# Variants of a minibinder against an AraC effector-binding domain

The binder covers a broad surface of an AraC effector-binding domain-containing protein from Bacillota, comprising one face of a helix, neighbouring strands and loops bearing aromatic and aliphatic side chains. It is a 73-residue minibinder with three helices and a C-terminal tail.

Target sequence: MEWRIEDKQAFSLAGVSKRVPMQFEGVNQEIVELAKSITEEQRKEMRALKNIEPFEIVNASYHADANFLKEEGELTHLIGVITTKNEVSDQLEKVQVEACMWAVFPNEGPFPSTLQETMAKTYSEWLPTSDYEIIKAPTFSFTKMDENKKDYAYSEIWLPVRKK

Starting binder: MNEIERVLERLSGIRDLPDFMVELIEEVIRLLEEARGDPERLRRLREEMRRAILKIAKMLYGAGPNGKEPYEI

Here is the predicted structure of the unmutated complex.
């Protein structure tokens, strides 16, 4: 399993968000609709806000209200960019993230299964045996679909951590 | 109900996802330490945890936006 540690300064997630149901099969239509709802003015602002890595569009999920055994609930999903700029208009939601260390898990393969298996290995194998513990802060990921290979992507999972 | 599912049941009152994941990992570490020296229990616990997290991953990372430029801005 490939992984790395990165220290990051404080930043904001700036983007569009929606309360969505958790979904265990197929495409989450509420997330698709959120992505489609992004206006050209919002896109222009997000492009202008990009000023630190990762420069990719990120997905974050937070404020979950879920029962994982019953497979019920909802969470807030955000599609946005990472920025240190303070000037974020009211057309975007801004979520502040404090400076911390990040465990980063690159993965490449069939989408979405490779990303899902990477998360499974991260939490079931990597975290329990590592010198790191996750902290109470938003996680995020990004995915870059391959232009040539069908349903194939490079993704990164970013977990906020501290050393035990 | 397996050992990891019993942990999930005990944690069902925790509604904040980061808090839930922290508590889940801490409980799993405790179970793995208890299972030290019991190879069959260790193998079973790892498999059960992988399956549980895979379910969570499917909810969080499901088949999101289709293969079209969903992440291009």
């Amino acid at each position: 399993m490939e992984w790395r540690i990165e220290d990051k300064q404080a930043f904001s997630l700036a983007g569009v968000s929606k309360r969505v149901p958790m979904q265990f099969e197929g495409v989450n239509q509420e997330i698709v609709e959120l992505a489609k709802s992004i206006t050209e003015e919002q896109r222009k602002e997000m492009r202008a806000l990009k000023n630190i890595e990762p420069f990719e569009i990120v997905n974050a999920s937070y404020h979950a209200d879920a029962n994982f055994l019953k497979e019920e609930g909802e969470l807030t999903h955000l599609i946005g960019v990472i920025t240190t700029k303070n000037e974020v208009s009211d057309q975007l939601e801004k979520v502040q993230v404090e400076a911390c260390m990040w465990a980063v898990f690159p993965n490449e393969g069939p989408f979405p299964s490779t990303l899902q298996e990477t998360m499974a290995k991260t939490y079931s194998e990597w975290l329990p045996t590592s010198d790191y513990e996750i902290i109470k802060a938003p996680t995020f990921s990004f995915t870059k679909m391959d232009e040539n290979k069908k349903d194939y992507a490079y993704s990164e999972i970013w977990l906020p951590v501290r050393k035990k | 109900m397996n050992e990891i599912e019993r942990v999930l049941e005990r944690l069902s009152g925790i509604r904040d996802l980061p808090d839930f994941m922290v508590e889940l990992i801490e409980e799993v570490i405790r179970l793995l330490e208890e299972a030290r020296g019991d190879p069959e229990r260790l193998r079973r616990l790892r498999e059960e945890m992988r399956r549980a997290i895979l379910k969570i991953a499917k909810m969080l990372y499901g088949a999101g936006p289709n293969g079209k430029e969903p992440y291009e801005i």

All structures and binding outcomes here are computational predictions, untested by experiment. Each round modifies the best design so far, and every change refers to a binder residue.

## Round 1: E69→P

E69, in the binder's tail, has no stable contact with the target. E69→P is likely a large improvement and is carried forward. The proline rests against target F111, T143 and M145, while binder Y61, A63 and P70 also gain contacts. A rigid, nonpolar ring probably suits this patch and helps order the tail.

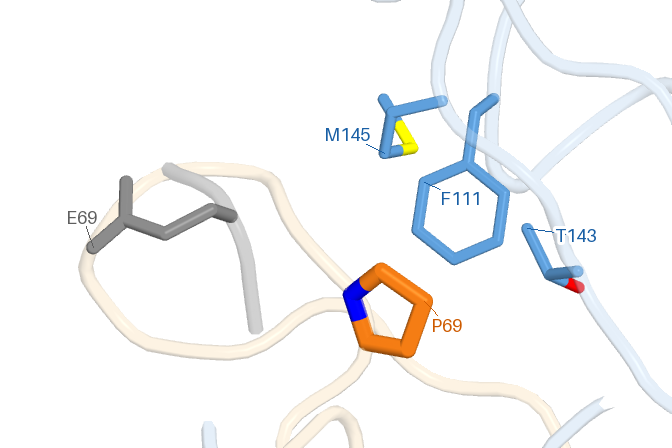
E69→P beside target F111, T143 and M145, with the old side chain in gray overlaid on the new pose, the new one in orange and target residues in blue. Only one of the repeated predictions is pictured each time, with dashes for its possible hydrogen bonds; a bond that most other predictions lack is treated as absent in the text.

## Round 2: R50→L + Y61→M + G62→L

R50 grazes target A120 and S124, and G62 grazes F111 and Q116. Binder Y61 lies against target L115, M119 and S141, and its backbone hydrogen-bonds to Q116. With these changes in place, the binder is predicted to fall far short of the best design so far. No reliable pose emerges. Loss of the aromatic ring or of glycine's backbone freedom could be responsible, but the effects cannot be separated.

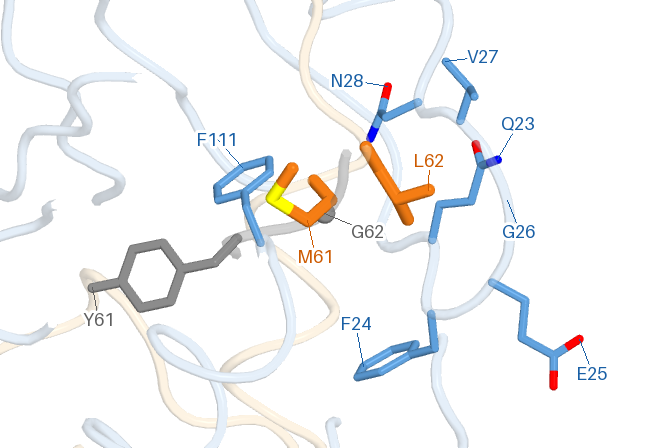
Y61→M + G62→L overlaid on the earlier pose, near target F24, V27 and F111.

## Round 3: R15→K + V22→R

R15 forms a salt bridge with target D65 and a backbone hydrogen bond with A64, while V22 sits against target I134, I135 and K136. When introduced into this binder, the pair impairs predicted binding. K15 still touches D65 but loses both polar bonds, and R22 retains only I134, adding a hydrogen bond to its backbone. A long, charged side chain may fit this stretch less well than compact valine.

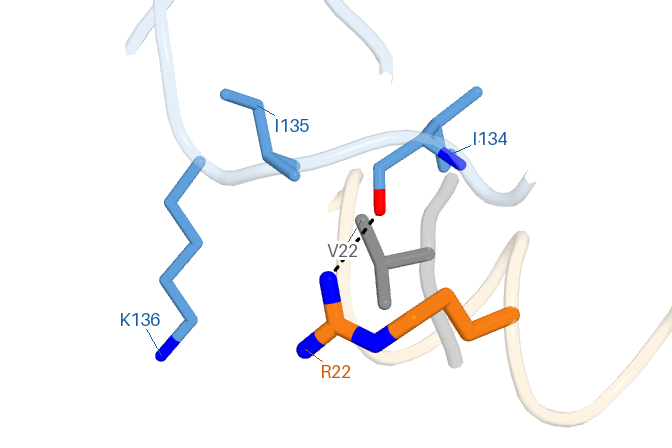
V22→R beside target I134, I135 and K136.

## Round 4: I56→F + K58→Q

In helix 3, I56 contacts target F68 and K58 contacts target Q116. The pair is likely a major setback. F56 additionally reaches target M22 and M119, and Q58 keeps Q116, but helix 2 loses contacts around target I135 and K136. The larger ring may disturb how the helices sit, although the lost charge could also matter.

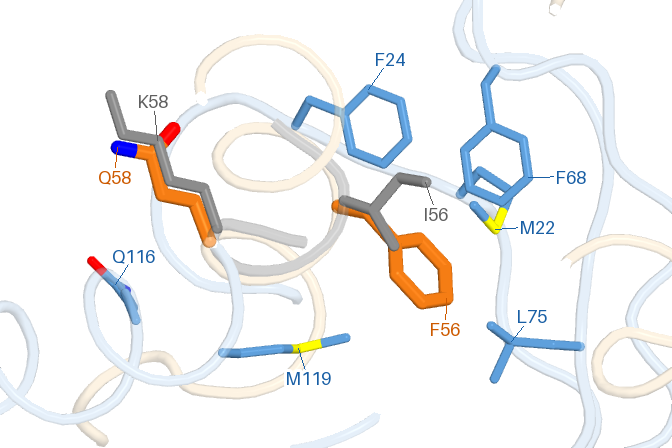
I56→F + K58→Q among target M22, F68, Q116 and M119.

## Round 5: L32→A

L32, in helix 2, leans on target P128. With L32→A in place, the binder is expected to underperform the best design so far. Alanine makes no lasting contact, suggesting that this position needs enough nonpolar reach to cover the proline ring.

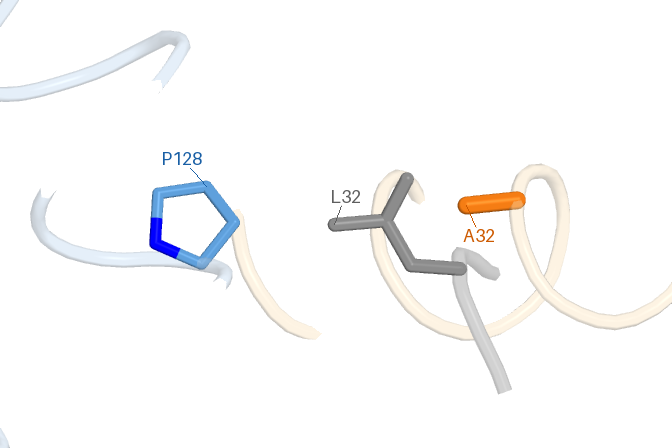
L32→A opposite target P128.

## Round 6: S12→R + A63→G + I73→V

Among these loop residues, S12 skims target N67, A63 meets target F111 and P112, and I73 meets target A35, I38 and I57. Together, the changes weaken modelled binding. R12 remains peripheral, while G63 and V73 make only glancing contacts. Reduced nonpolar packing by the tail is a plausible cause, though no single change is isolated.

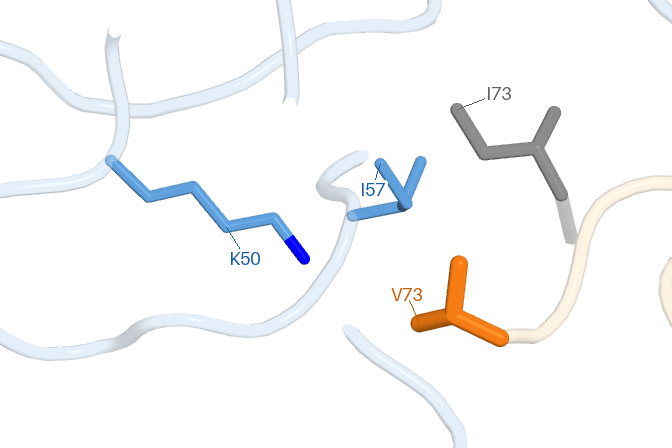
I73→V near target K50 and I57, with the old binder overlaid on the new pose.

## Round 7: V28→Y + R50→Y

V28, in helix 2, has no consistent target partner, and R50, in helix 3, only brushes target A120 and S124. The pair is likely an improvement, and both changes are kept. Y28 lies against target S124 and P128 and hydrogen-bonds to the S124 backbone, while Y50 covers target A120 and K121. The rings appear to fill space along the target helix, with their separate contributions unknown.

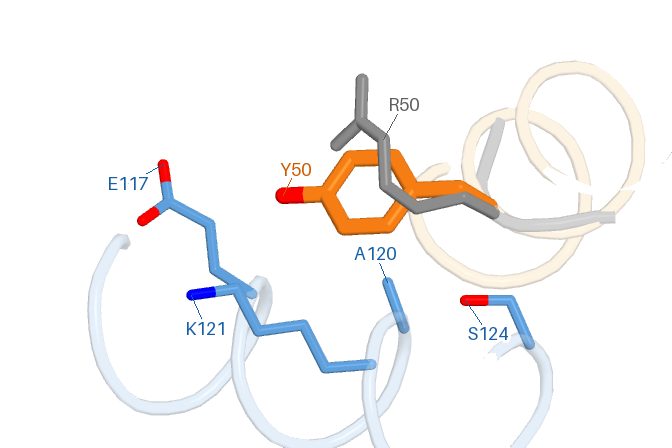
R50→Y beside target E117, A120, K121 and S124.

## Round 8: M21→I + M49→I

M21, in helix 2, contacts target Y123, and M49, in helix 3, contacts target S124. With both isoleucines in place, the binder is predicted to trail the best design so far. Each keeps its partner, and small shifts elsewhere offer no clear explanation. Branching near the backbone may fit poorly at one or both sites.

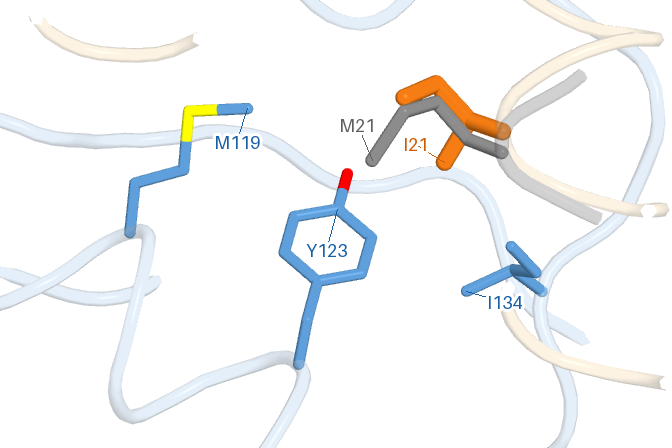
M21→I near target M119, Y123 and I134.

## Round 9: M1→I

The N-terminal M1 only just reaches target L69. When introduced into this binder, M1→I has no appreciable effect on predicted binding and is not kept. Isoleucine is equally marginal, as fits a position at the edge of the interface.

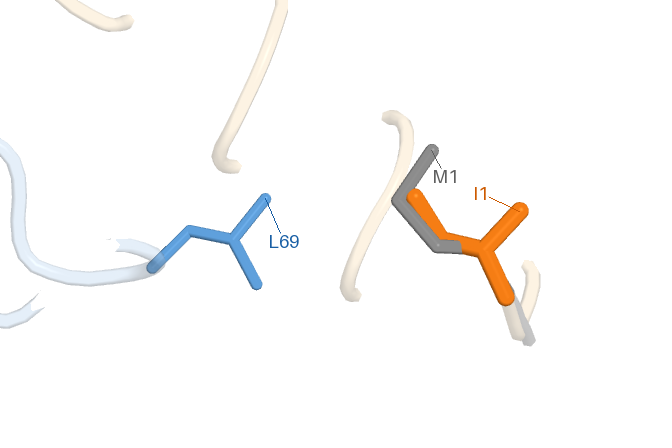
M1→I near target L69.

## Round 10: Y50→M + I53→M + P70→Y

Y50 covers target A120 and K121, I53 meets target M119, A120 and Y123, and P70 touches target I31 and V32. The combination is likely a wash and is set aside. Both methionines preserve the existing partners, and Y70 adds target V27 and N28, hydrogen-bonding to the latter's backbone. Contacts lost by binder L54 and L60 may offset these gains.

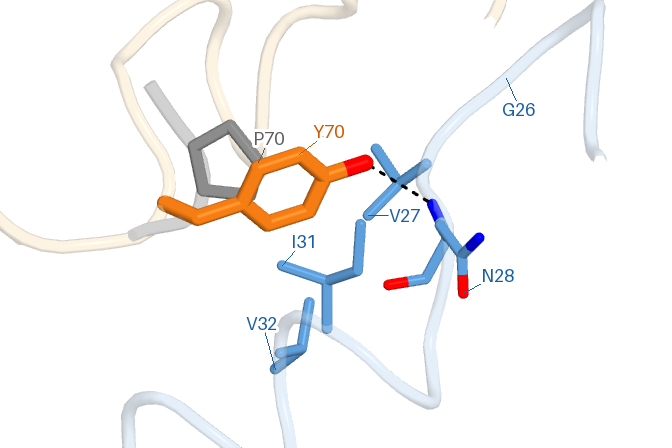
P70→Y beside target V27, N28, I31 and V32.

## Round 11: M21→L

M21 rests against target Y123. With M21→L in place, the binder is expected to match the best design so far, so methionine stays. Leucine keeps the same partner, suggesting that nonpolar bulk suffices here without the sulfur.

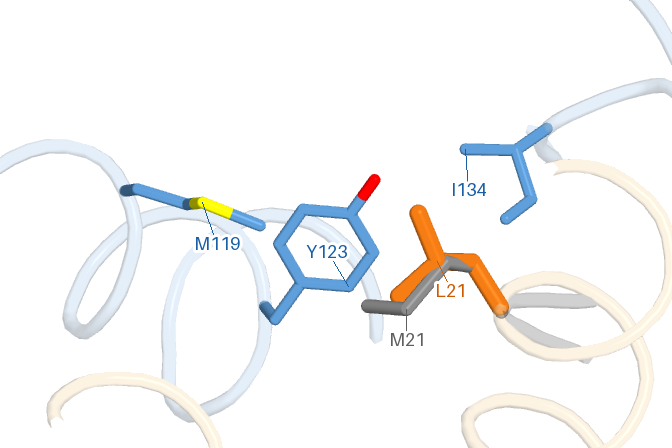
M21→L near target M119, Y123 and I134.

## Round 12: R15→K + M59→Q

R15 bonds with target A64 and D65, and M59, in helix 3, nestles among target M22, Q23, F24, F68 and L75. The pair leaves computed binding essentially unchanged and is not retained. K15 preserves both polar bonds this time, so lysine can be tolerated. Q59 hydrogen-bonds to the backbone of target P21 and Q23, perhaps compensating for reduced packing.

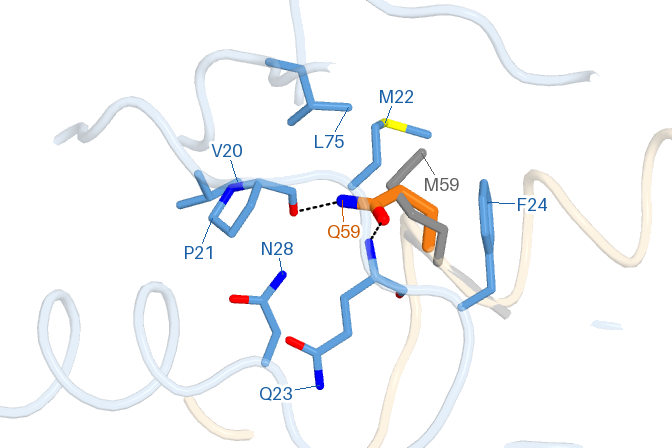
M59→Q among target P21, M22, Q23, F24 and L75.

## Round 13: P39→E

P39, in helix 3, makes no sustained target contact. P39→E is likely neutral and is not adopted. Glutamate also stays clear of the target. The salt bridge from binder R15 to target D65 disappears, suggesting that it contributes little.

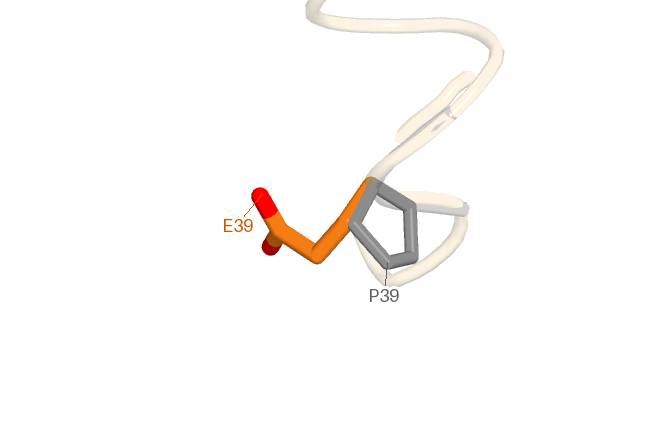
P39→E, with no target residue close enough to draw.

## Round 14: L54→F

L54, in helix 3, spans target Q116, E117 and A120. With L54→F in place, the binder is predicted to be level with the best design so far, and leucine stays. Phenylalanine meets the same residues, so its extra bulk apparently finds little more to cover.

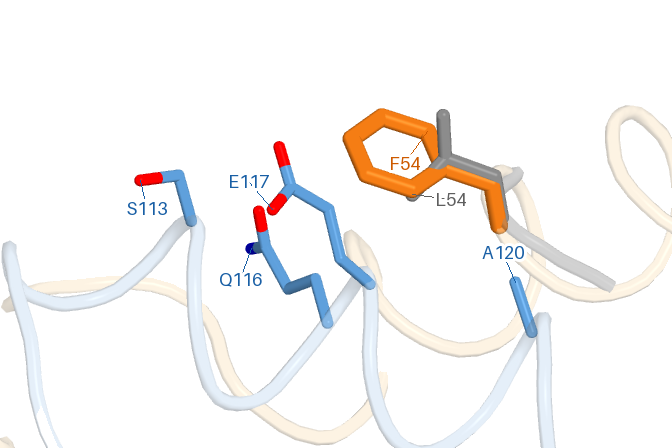
L54→F beside target S113, Q116, E117 and A120.

## Round 15: I29→Y + P65→M

I29, in helix 2, touches target P128, and P65, in the tail, touches target V27. Introduced together, the changes make little difference to predicted binding and are dropped. Y29 adds target L127, and M65 switches to target F111. Binder Y61 loses its backbone hydrogen bond and A63 leaves target P112, so gains and losses may cancel.

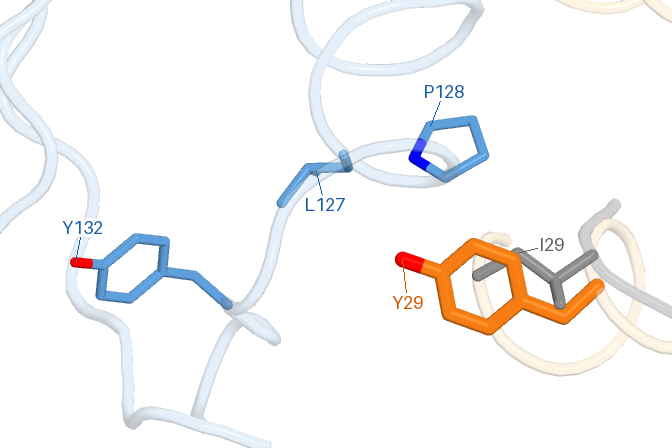
I29→Y near target L127, P128 and Y132.

## Round 16: D16→V + D19→Q

D16, in a loop, lightly touches target H63 and A64, while D19, in helix 2, lies against target K136. The pair is likely a wash and is not carried forward. V16 stays peripheral and Q19 keeps K136, implying that neither negative charge is essential.

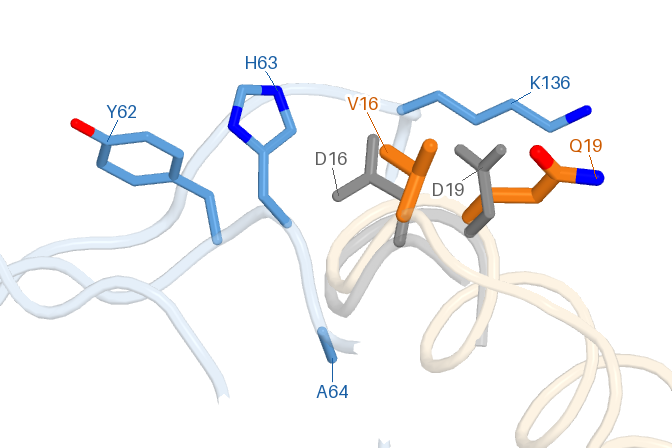
D16→V + D19→Q near target Y62, H63, A64 and K136.

## Round 17: L32→K + A57→R

L32 covers target P128, and A57, in helix 3, fits against target Q116 and M119. With both changes in place, the binder is predicted to underperform the best design so far by a wide margin. K32 still reaches P128, but R57 has no stable partner, the pose shifts, and binder M59, L60 and Y61 lose contacts. Arginine probably cannot fit where alanine sits, although the charge at position 32 may also contribute.

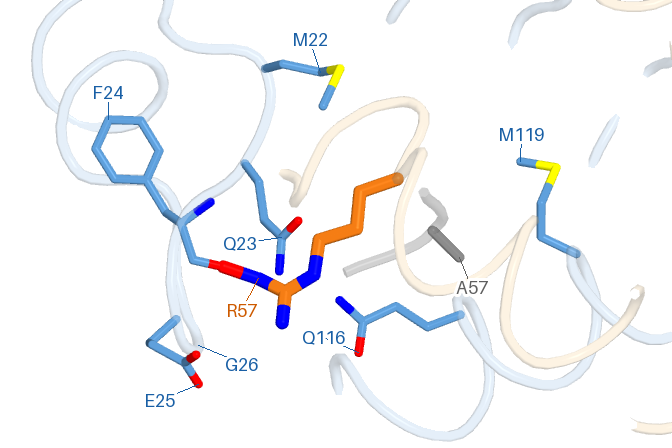
A57→R near target M22, F24, Q116 and M119.

## Round 18: I25→S + K55→R + I73→Q

I25, in helix 2, contacts target Y123, L127 and I134. K55, in helix 3, touches target F24 and forms a salt bridge with E71, while the terminal I73 meets target I38 and I57. When introduced into this binder, the three changes improve predicted binding, and all are kept.

R55 retains F24 and trades the salt bridge for a hydrogen bond to the backbone of target L69. Binder K58 gains a salt bridge with target E25. S25 keeps only I134, and Q73 merely grazes target V32. The new polar bonds may outweigh the lost packing, but the contacts do not fully explain the result.

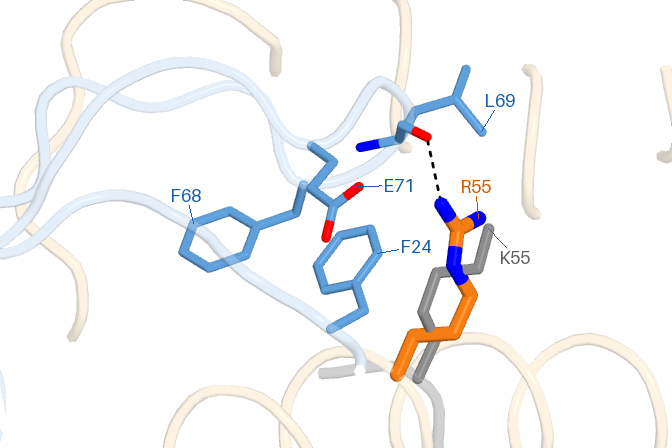
K55→R among target F24, F68, L69 and E71.

## The resulting design and the target's preferences

The best design overall comes from round 18. It carries I25→S + V28→Y + R50→Y + K55→R + E69→P + I73→Q and is predicted to bind far better than the starting binder, with a confidently modelled interface.

Final binder: MNEIERVLERLSGIRDLPDFMVELSEEYIRLLEEARGDPERLRRLREEMYRAILRIAKMLYGAGPNGKPPYEQ

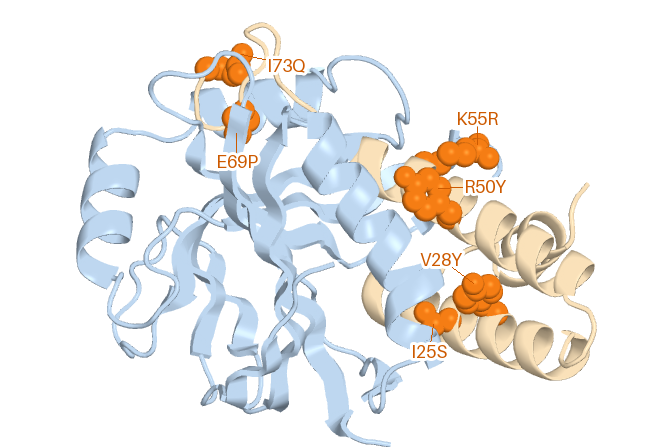
The final complex, with the target in pale blue, the binder in pale orange and side chains that differ from the start as orange spheres.

The predictions favor a closely fitted, mostly nonpolar face against the target helix from L115 to P128. Binder I53, L54, A57, L60 and Y61 form its centre, where a small residue at 57 and an aromatic at 61 appear safest. Further along, they favor leucine's reach at 32 and the tyrosine pair at 28 and 50. In the tail, proline at 69 against target F111, T143 and M145 is the only gain attributable to a single change.

On the flanks, the models support compact nonpolar residues at binder 22 and 56, facing target I134 and F68 respectively. Arginine at 55 can bond to exposed target backbone, though it is favored only as tested alongside S25 and Q73. Leucine at 21, phenylalanine at 54 and glutamine at 59 appear tolerated, and the changes tried at 1, 16, 19 and 39 matter little.

The predictions argue against shortening binder L32. Less certainly, since these changes come in combinations, they disfavor arginine at 22 or 57, a bulky ring at 56, isoleucine at both 21 and 49, and disturbing the Y61–A63 segment. Added contacts alone do not ensure a better prediction, since they often come with losses elsewhere.